# Editing a nanobody against a bacterial toxin

The target, a bacterial toxin or one domain of it: MDIPVGNFSFSPSEHFVKELERVKKRDPEGYKRVLKTIERLLASPGEADGKLTGPHRGLLKKYVGRSEYRIVYNWCRTCRKANEKLKDRCLSCDAIPDDSVVFLDIFHKSDAAKLGY

The starting nanobody: DVQLVESGGGLVQAGGSLRVSCAASGRTLSIVVQGWFRQAPGKEREFVAAIVKISDETYYADSVKGRFTISRDSAKNTVYLQMNSLKPEDTAVYYCAASSIYNPRRVREPSLYQYWGQGTQVTVSS

Modelled complex:
């Protein structure tokens, strides 16, 4: 087992923060599970549940709890190694450290099709 | 784009208490961690306390644990530092700081923080 050296940085978009606040208000128990998932990703960002395809190609996904929520994120280290540079979705890319995990979206699984996921 | 304004500093006798405040304005949605640092004359700026916006997790320097409490009021975009059992060694300019990036291993590092206030003087007389 390889545990990452040190925790990675939490670098959320403003959209992610806004949606996270909505989850906290609507579903306080689900919010606790979301926070645990965020902490897990900051320790081990490579443990994605998959990559997105189509218009979101290159981004990572992670399910929360029993899959009621989905987090969309990017791990800057792997993104930059693959030379993907998702600037249209990571607007401050050049200012963000390599050890960052950029959190871009969170939504309930029932909204995935409506949001184009 | 984010402005931080400290208030509440002053002169207090040893053993006394004081609360300093940090009001944030501007693009406050981007802030995910806020902290307090202090700098005494002739010394380097040192970490005092921090609070994480999404979890309310707190961090303290060993020298202030049990005496100082950091808290926040989300409705007012304000962070507080309650300082009890004050000692002359607590005399310093206290700076509010904030960042759009949070890292639990770097929360004590000034370089993590992107926004800084002008500071408020706290003087503890014996």
């Amino acid at each position: 087992m390889d545990i990452p050296v040190g925790n990675f940085s939490f670098s959320p978009s403003e959209h992610f923060v806004k949606e996270l606040e909505r989850v906290k208000k609507r579903d306080p128990e689900g919010y606790k599970r979301v926070l645990k998932t965020i902490e897990r990703l900051l320790a081990s960002p490579g443990e994605a549940d998959g990559k997105l395809t189509g218009p979101h190609r290159g981004l990572l996904k992670k399910y929360v709890g029993r899959s009621e929520y989905r987090i969309v994120y990017n791990w800057c280290r792997t993104c930059r190694k693959a030379n993907e540079k998702l600037k249209d979705r990571c607007l401050s890319c050049d200012a963000i450290p390599d050890d960052s995990v950029v959190f871009l979206d969170i939504f309930h699984k029932s909204d995935a099709a409506k949001l184009g996921y | 784009d984010v402005q931080l304004v400290e208030s509440g500093g002053g002169l207090v006798q040893a053993g006394g208490s004081l609360r300093v405040s940090c009001a944030a304005s501007g693009r406050t949605l981007s802030i995910v961690v806020q902290g307090w640092f202090r700098q005494a004359p002739g010394k380097e700026r040192e970490f005092v306390a921090a609070i994480v916006k999404i979890s309310d997790e707190t961090y303290y320097a060993d020298s202030v644990k049990g005496r100082f409490t950091i808290s926040r009021d989300s409705a007012k975009n304000t962070v507080y530092l309650q300082m009890n059992s004050l000692k002359p060694e607590d005399t310093a300019v206290y700076y509010c700081a904030a960042s759009s990036i949070y890292n639990p291993r770097r929360v004590r590092e000034p370089s993590l923080y992107q926004y800084w206030g002008q500071g408020t003087q706290v003087t503890v007389s014996s």

Residues are numbered sequentially along each chain, with no antibody numbering scheme. The site on the toxin combined a strand (S9 to P12), the loop before it (V5 to F8), helical residues including E14, V17, K18, L20, E21, Y31 and L35, and a patch around P97. The nanobody's CDR1 lay against E14 and V17, CDR2 reached L20 and L35, and CDR3 followed the strand. All three loops touched the toxin's F10.

Every structure and every change in binding described here was predicted by a computational model, and none was measured. Each mutant was made from, and compared with, the template, meaning the best design up to that point. Edits always refer to the nanobody.

## Mutant 1: S100F/N103Y

In CDR3, S100 only grazed the toxin's F10, S11 and P12, while N103 hydrogen-bonded to S9 and the backbone of N7. The double mutant came out far behind in the prediction, with no reliable binding pose. Two aromatic rings may have been too bulky beside the strand, though the edits could not be judged separately.

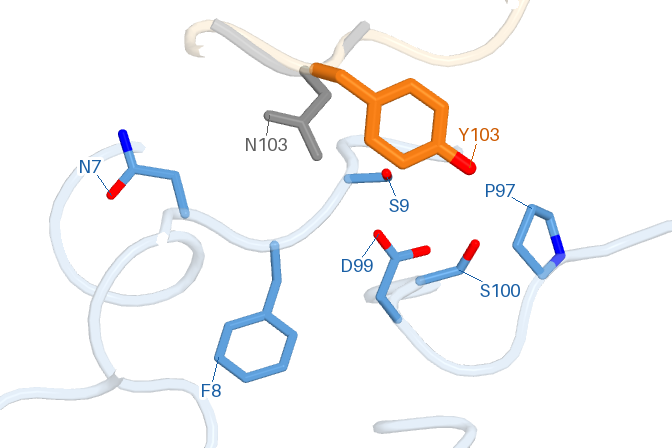
N103Y laid onto the template's pose near the toxin's N7, F8, S9 and P97, with the old side chain gray, the new one orange and toxin residues blue. These views use one predicted model apiece and draw its polar contacts as dashes; the text follows the consensus of the predictions, so the two can differ.

## Mutant 2: I54Y

I54 in CDR2 nestled against the toxin's F10, L20 and L35 and made a backbone hydrogen bond with Y31. Tyrosine put the design far behind in the prediction. It kept the hydrogen bond and the F10 contact but lost both leucines, suggesting that its ring fitted this hydrophobic pocket poorly.

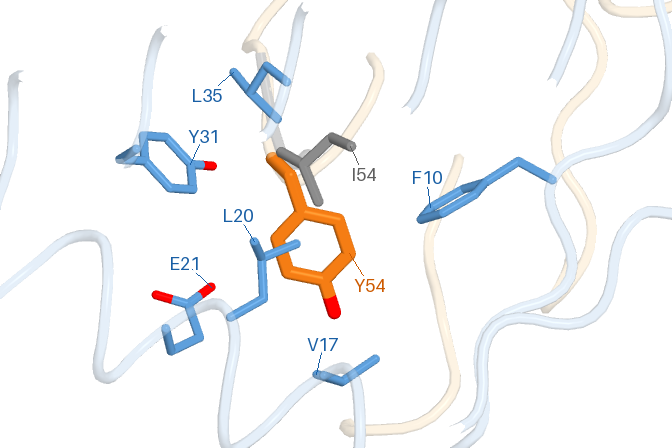
I54Y with the toxin's F10, L20, Y31 and L35.

## Mutant 3: S100G

This edit removed the serine side chain that sat at the fringe of the toxin's F10, S11 and P12. The mutant came out ahead in the prediction and became the template. Glycine made the same faint contacts, so these did not explain the gain. It may have eased crowding or allowed a more favorable CDR3 backbone shape.

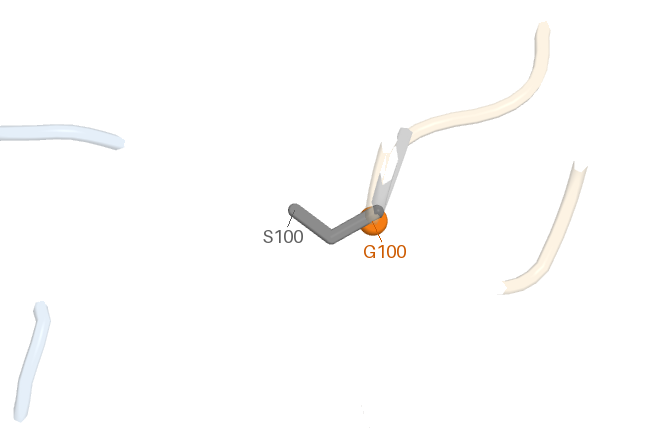
S100G, with no toxin residue near enough to be drawn.

## Mutant 4: I101F

In the new template, I101 of CDR3 brushed the toxin's S9, F10, S11 and P97. With phenylalanine there, the design fell behind in the prediction. The ring rested on S11 and P97, but the nanobody's neighboring Y102 stopped packing against F10. The added contacts probably came at the expense of a more useful one.

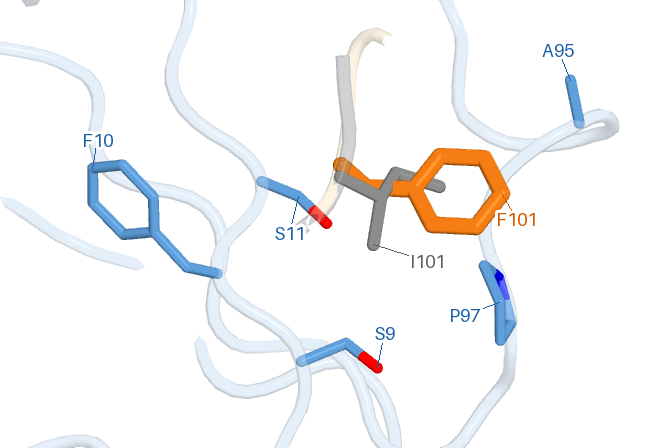
I101F beside the toxin's S9, F10, S11 and P97.

## Mutant 5: L29I

L29 in CDR1 leaned on the toxin's E14. Its isomer isoleucine came out about level in the prediction and was not kept. I29 also reached V17 and K18, while the nanobody's S30 lost its contact with E14, so the changes may have offset each other.

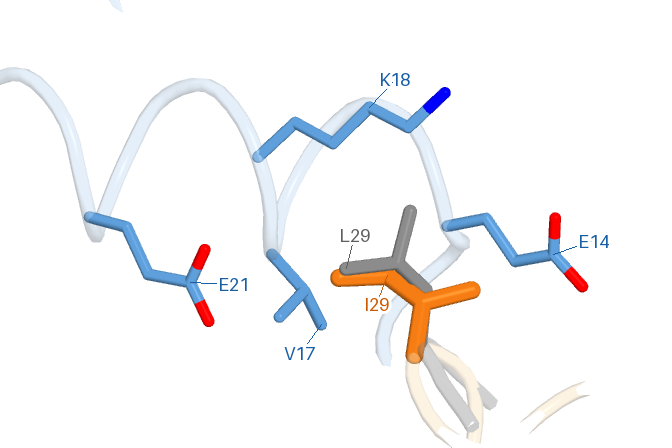
L29I next to the toxin's E14, V17, K18 and E21.

## Mutant 6: Y102F

Y102 in CDR3 lay against the toxin's F10, and their backbones shared a hydrogen bond. Removing the hydroxyl left the prediction essentially unchanged, and the template stayed. Phenylalanine preserved both interactions, which suggested that the hydroxyl contributed little.

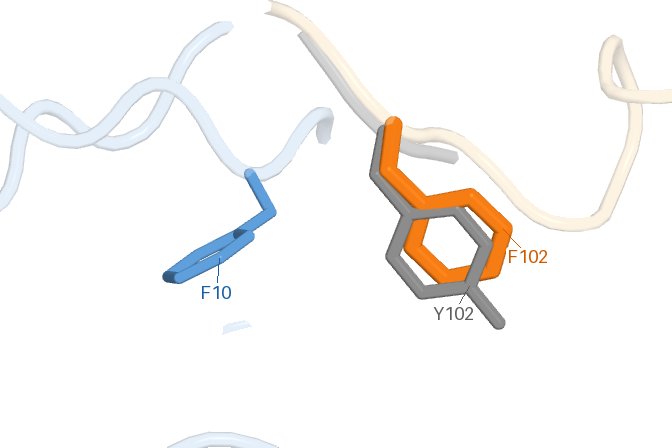
Y102F against the toxin's F10.

## Mutant 7: L29V/I54M

These edits shortened L29, which touched the toxin's E14, and put a flexible chain in place of I54 among F10, L20 and L35. The pair came out behind in the prediction. V29 touched E14, V17 and K18, and the nanobody's R105 gained a hydrogen bond to N7. M54 kept L20 and the Y31 bond but traded F10 and L35 for I3 and E21. Partly vacating the pocket was a plausible cost, although neither edit was tested alone.

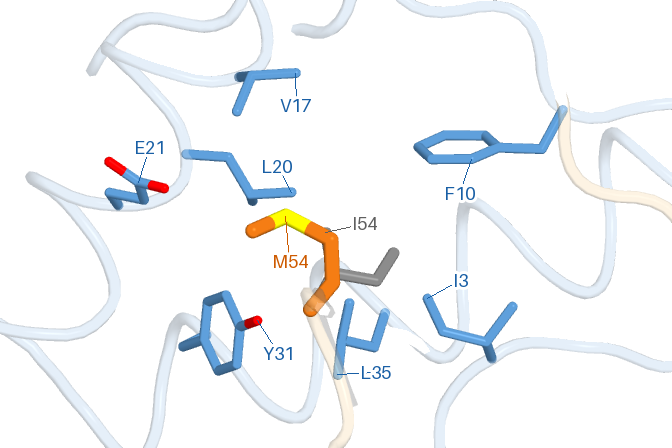
I54M among the toxin's I3, F10, L20, E21, Y31 and L35.

## Mutant 8: R27Q/I54F

R27 in CDR1 formed a salt bridge with the toxin's E14, and I54 filled the pocket at F10, L20 and L35. Changing both left the design far behind in the prediction. Q27 made no lasting contact, F54 missed L35, and the nanobody's S30 came off E14. In CDR2, S55 met the toxin's I3, and E57 came up against the like-charged D2. Either edit could have caused the drop.

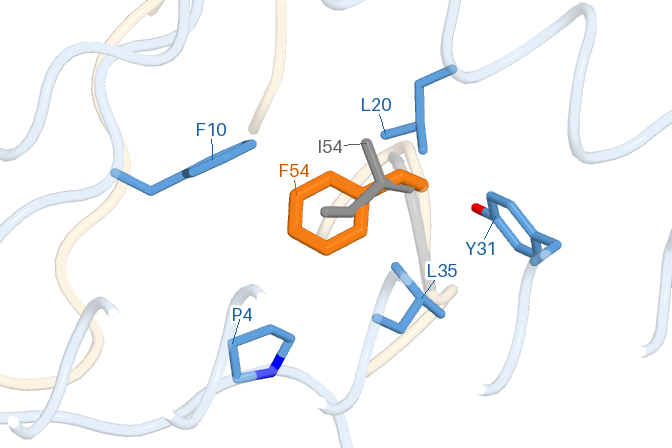
I54F with the toxin's P4, F10, L20, Y31 and L35.

## Mutant 9: R105A

R105 in CDR3 only skimmed the toxin's V5, G6 and N7 in this template. Cutting it back to alanine moved the design neither ahead nor behind in the prediction, and the arginine stayed. A105 had no stable contact with the toxin, so the long, charged side chain had apparently added little.

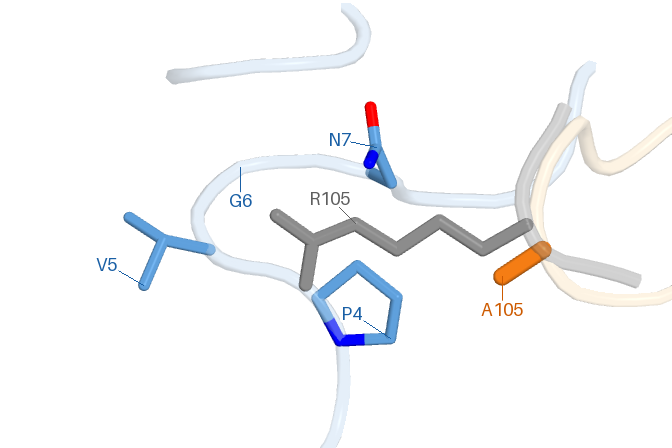
R105A near the toxin's P4, V5, G6 and N7.

## Mutant 10: I54L

Leucine offered the same volume as I54, branched differently, to the toxin's F10, L20 and L35. It came out behind in the prediction. Those contacts and the Y31 hydrogen bond all survived, leaving the loss unexplained. Isoleucine's branch next to the backbone may have given a snugger fit.

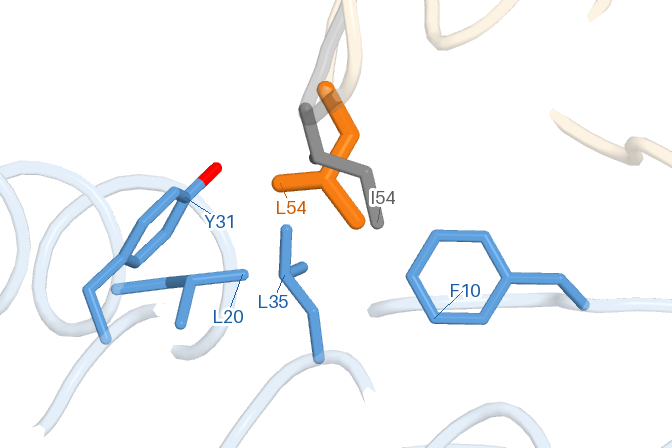
I54L among the toxin's F10, L20, Y31 and L35.

## Mutant 11: I54V

Valine kept that branch but removed a carbon from the side chain facing the toxin's F10, L20 and L35. The prediction placed this mutant behind the template. Again the contacts were unchanged, so any reason was a guess, but valine may have left a small void. Both size and shape seemed to matter.

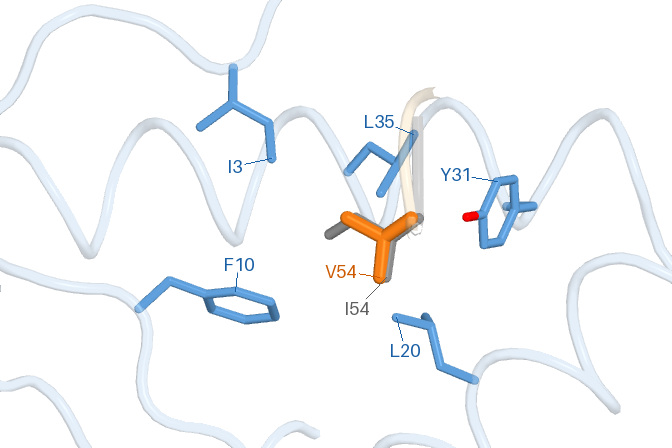
I54V with the toxin's I3, F10, L20, Y31 and L35.

## Mutant 12: R27Q

Here the arginine paired with the toxin's E14 was replaced on its own. The mutant came out far behind in the prediction. Neutral glutamine could not form the salt bridge and hardly reached E14, pointing to the charge pair as an anchor. This edit could have accounted for much of mutant 8's loss.

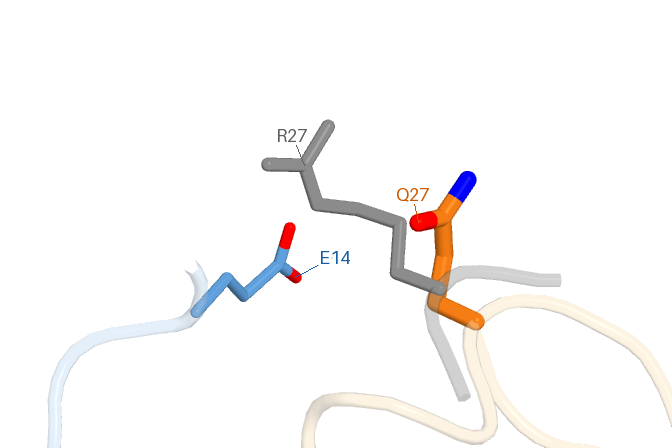
R27Q opposite the toxin's E14.

## Mutant 13: I54W

The largest side chain of all replaced I54 at the toxin's F10, L20 and L35. In the prediction, it finished far behind. Like tyrosine, tryptophan kept F10 and the Y31 bond but lost the leucines. The nanobody's S30 also left E14, and its K53 lost a salt bridge with E21, as though the ring had displaced nearby parts of the interface.

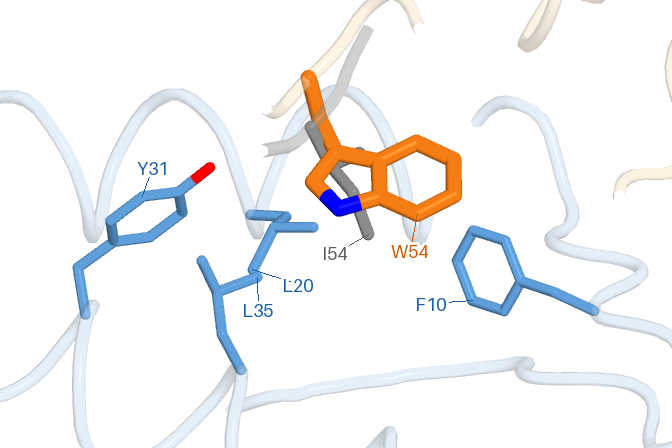
W54 replacing I54 beside the toxin's F10, L20, Y31 and L35.

## Mutant 14: S30A

S30 in CDR1 rested against the toxin's E14. Alanine came out ahead in the prediction, and the template now carried S30A/S100G. A30 held the same contact, while the nanobody's L29 gained one with K18. Dropping the hydroxyl may have let CDR1 settle closer to the helix.

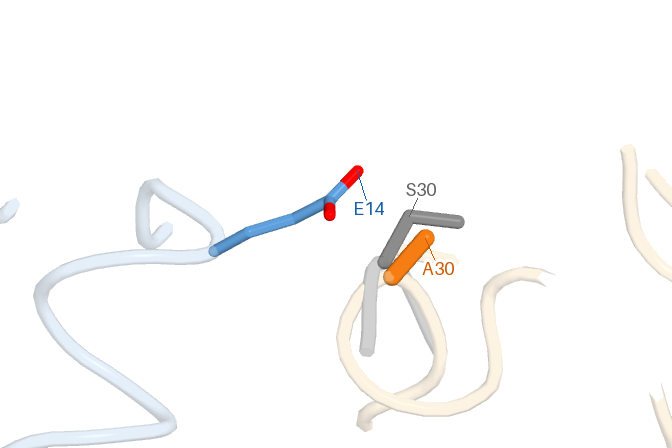
S30A beside the toxin's E14.

## Mutant 15: G100N/Y102N

G100 lay at the edge of the toxin's F10, S11 and P12, and Y102 held F10 through its ring and backbone. The two asparagines landed far behind in the prediction, and no pose could be trusted. Crowding at position 100, loss of the ring at 102, or both could have been responsible.

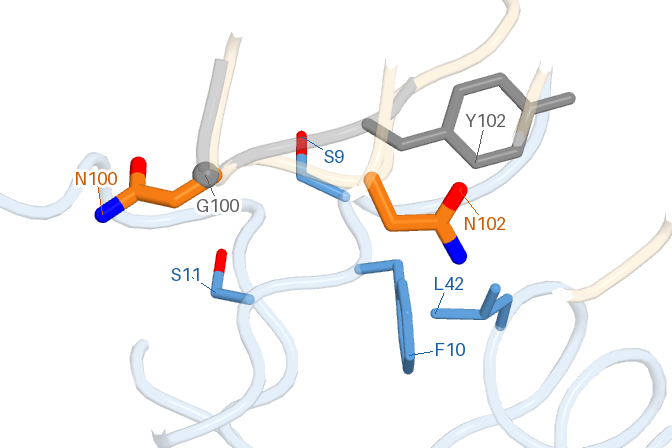
G100N/Y102N laid onto the template's pose near the toxin's S9, F10, S11 and L42.

## Mutant 16: G100T

This time G100, still only faintly touching the toxin's F10, S11 and P12, changed alone. Threonine came out far behind in the prediction. Its own contacts were just as faint, although the nanobody's L29 lost K18. With glycine ahead of serine and threonine well behind glycine, the likeliest explanation was limited room or a constrained backbone within CDR3.

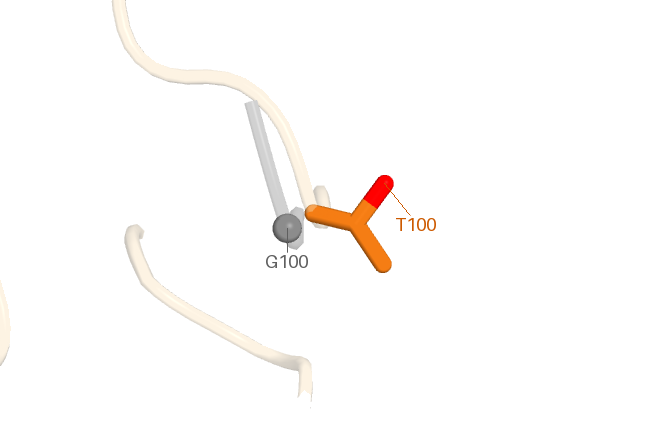
G100T, with no toxin residue within drawing range.

## Mutant 17: K53L/P104R

K53 in CDR2 formed a salt bridge with the toxin's E21, and P104 in CDR3 just brushed N7. Together the edits came out ahead in the prediction, and both entered the template. L53 had no persistent toxin contact, while R104 lay against V5. That contact or a freer CDR3 backbone may have helped, but the credit could not be divided. The E21 salt bridge was dispensable, at least in this combination.

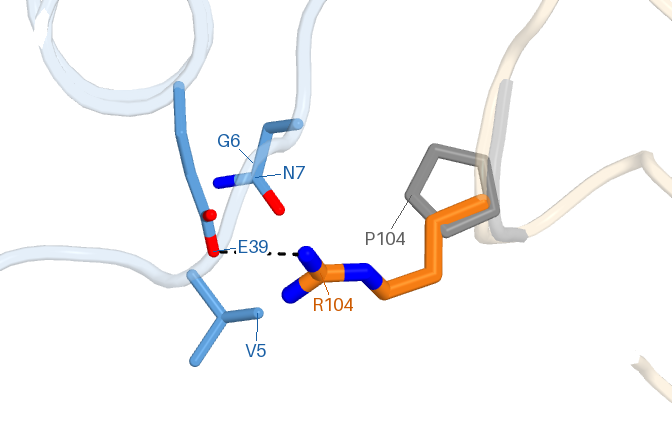
P104R near the toxin's V5, G6, N7 and E39.

## Mutant 18: A30F/R105Q

A30 sat against the toxin's E14, and R105 now hydrogen-bonded to N7. This combination dropped far behind in the prediction. F30 still touched E14, but the nanobody's L29 lost V17, and Q105 gave up the hydrogen bond. Since R105A had been tolerated in an earlier template, bulk at position 30 was the likelier culprit, though it was never isolated.

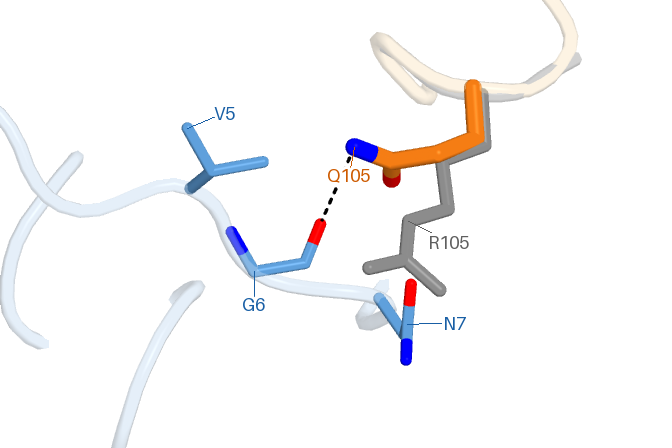
R105Q alongside the toxin's V5, G6 and N7.

## The resulting design

The best design was mutant 17, carrying S30A/K53L/S100G/P104R. It came out far ahead of the starting nanobody in the prediction, with a confidently modelled interface.

Its sequence: DVQLVESGGGLVQAGGSLRVSCAASGRTLAIVVQGWFRQAPGKEREFVAAIVLISDETYYADSVKGRFTISRDSAKNTVYLQMNSLKPEDTAVYYCAASGIYNRRRVREPSLYQYWGQGTQVTVSS

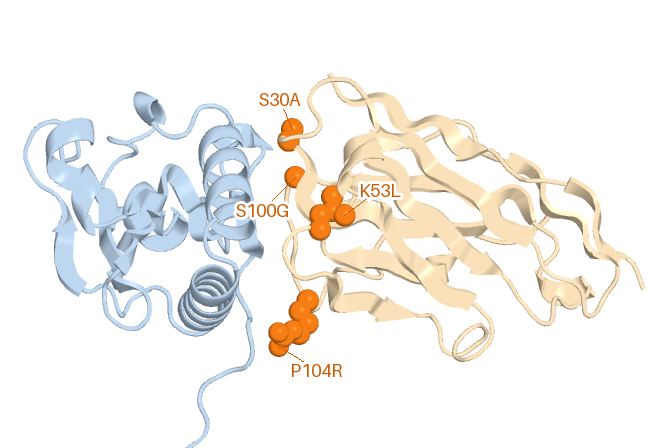
The final complex, with the toxin pale blue, the nanobody pale orange and the side chains that differ from the start as orange spheres.

## What this toxin wants from a binder

The predictions favored arginine at nanobody position 27, paired with the toxin's E14, and isoleucine at 54, in the pocket formed by F10, L20 and L35. Leucine and valine fell short in that pocket, and tyrosine and tryptophan fell far short.

The toxin's F10 was also held by the nanobody's V32 and by an aromatic ring at 102, where tyrosine and phenylalanine served about equally. The backbone at 102 and the polar N103 supplied hydrogen bonds along the strand and its adjoining loop. Leucine or isoleucine suited position 29, against the helix.

Small residues were favored at 30 and 100, alanine and glycine respectively. L53 and R104 were supported only as a pair, and R105 appeared optional when changed alone.

Above all, the predictions argued against neutralizing R27, putting large rings at 54, enlarging position 100, or placing phenylalanine at 101, where extra contact came with a poorer predicted fit.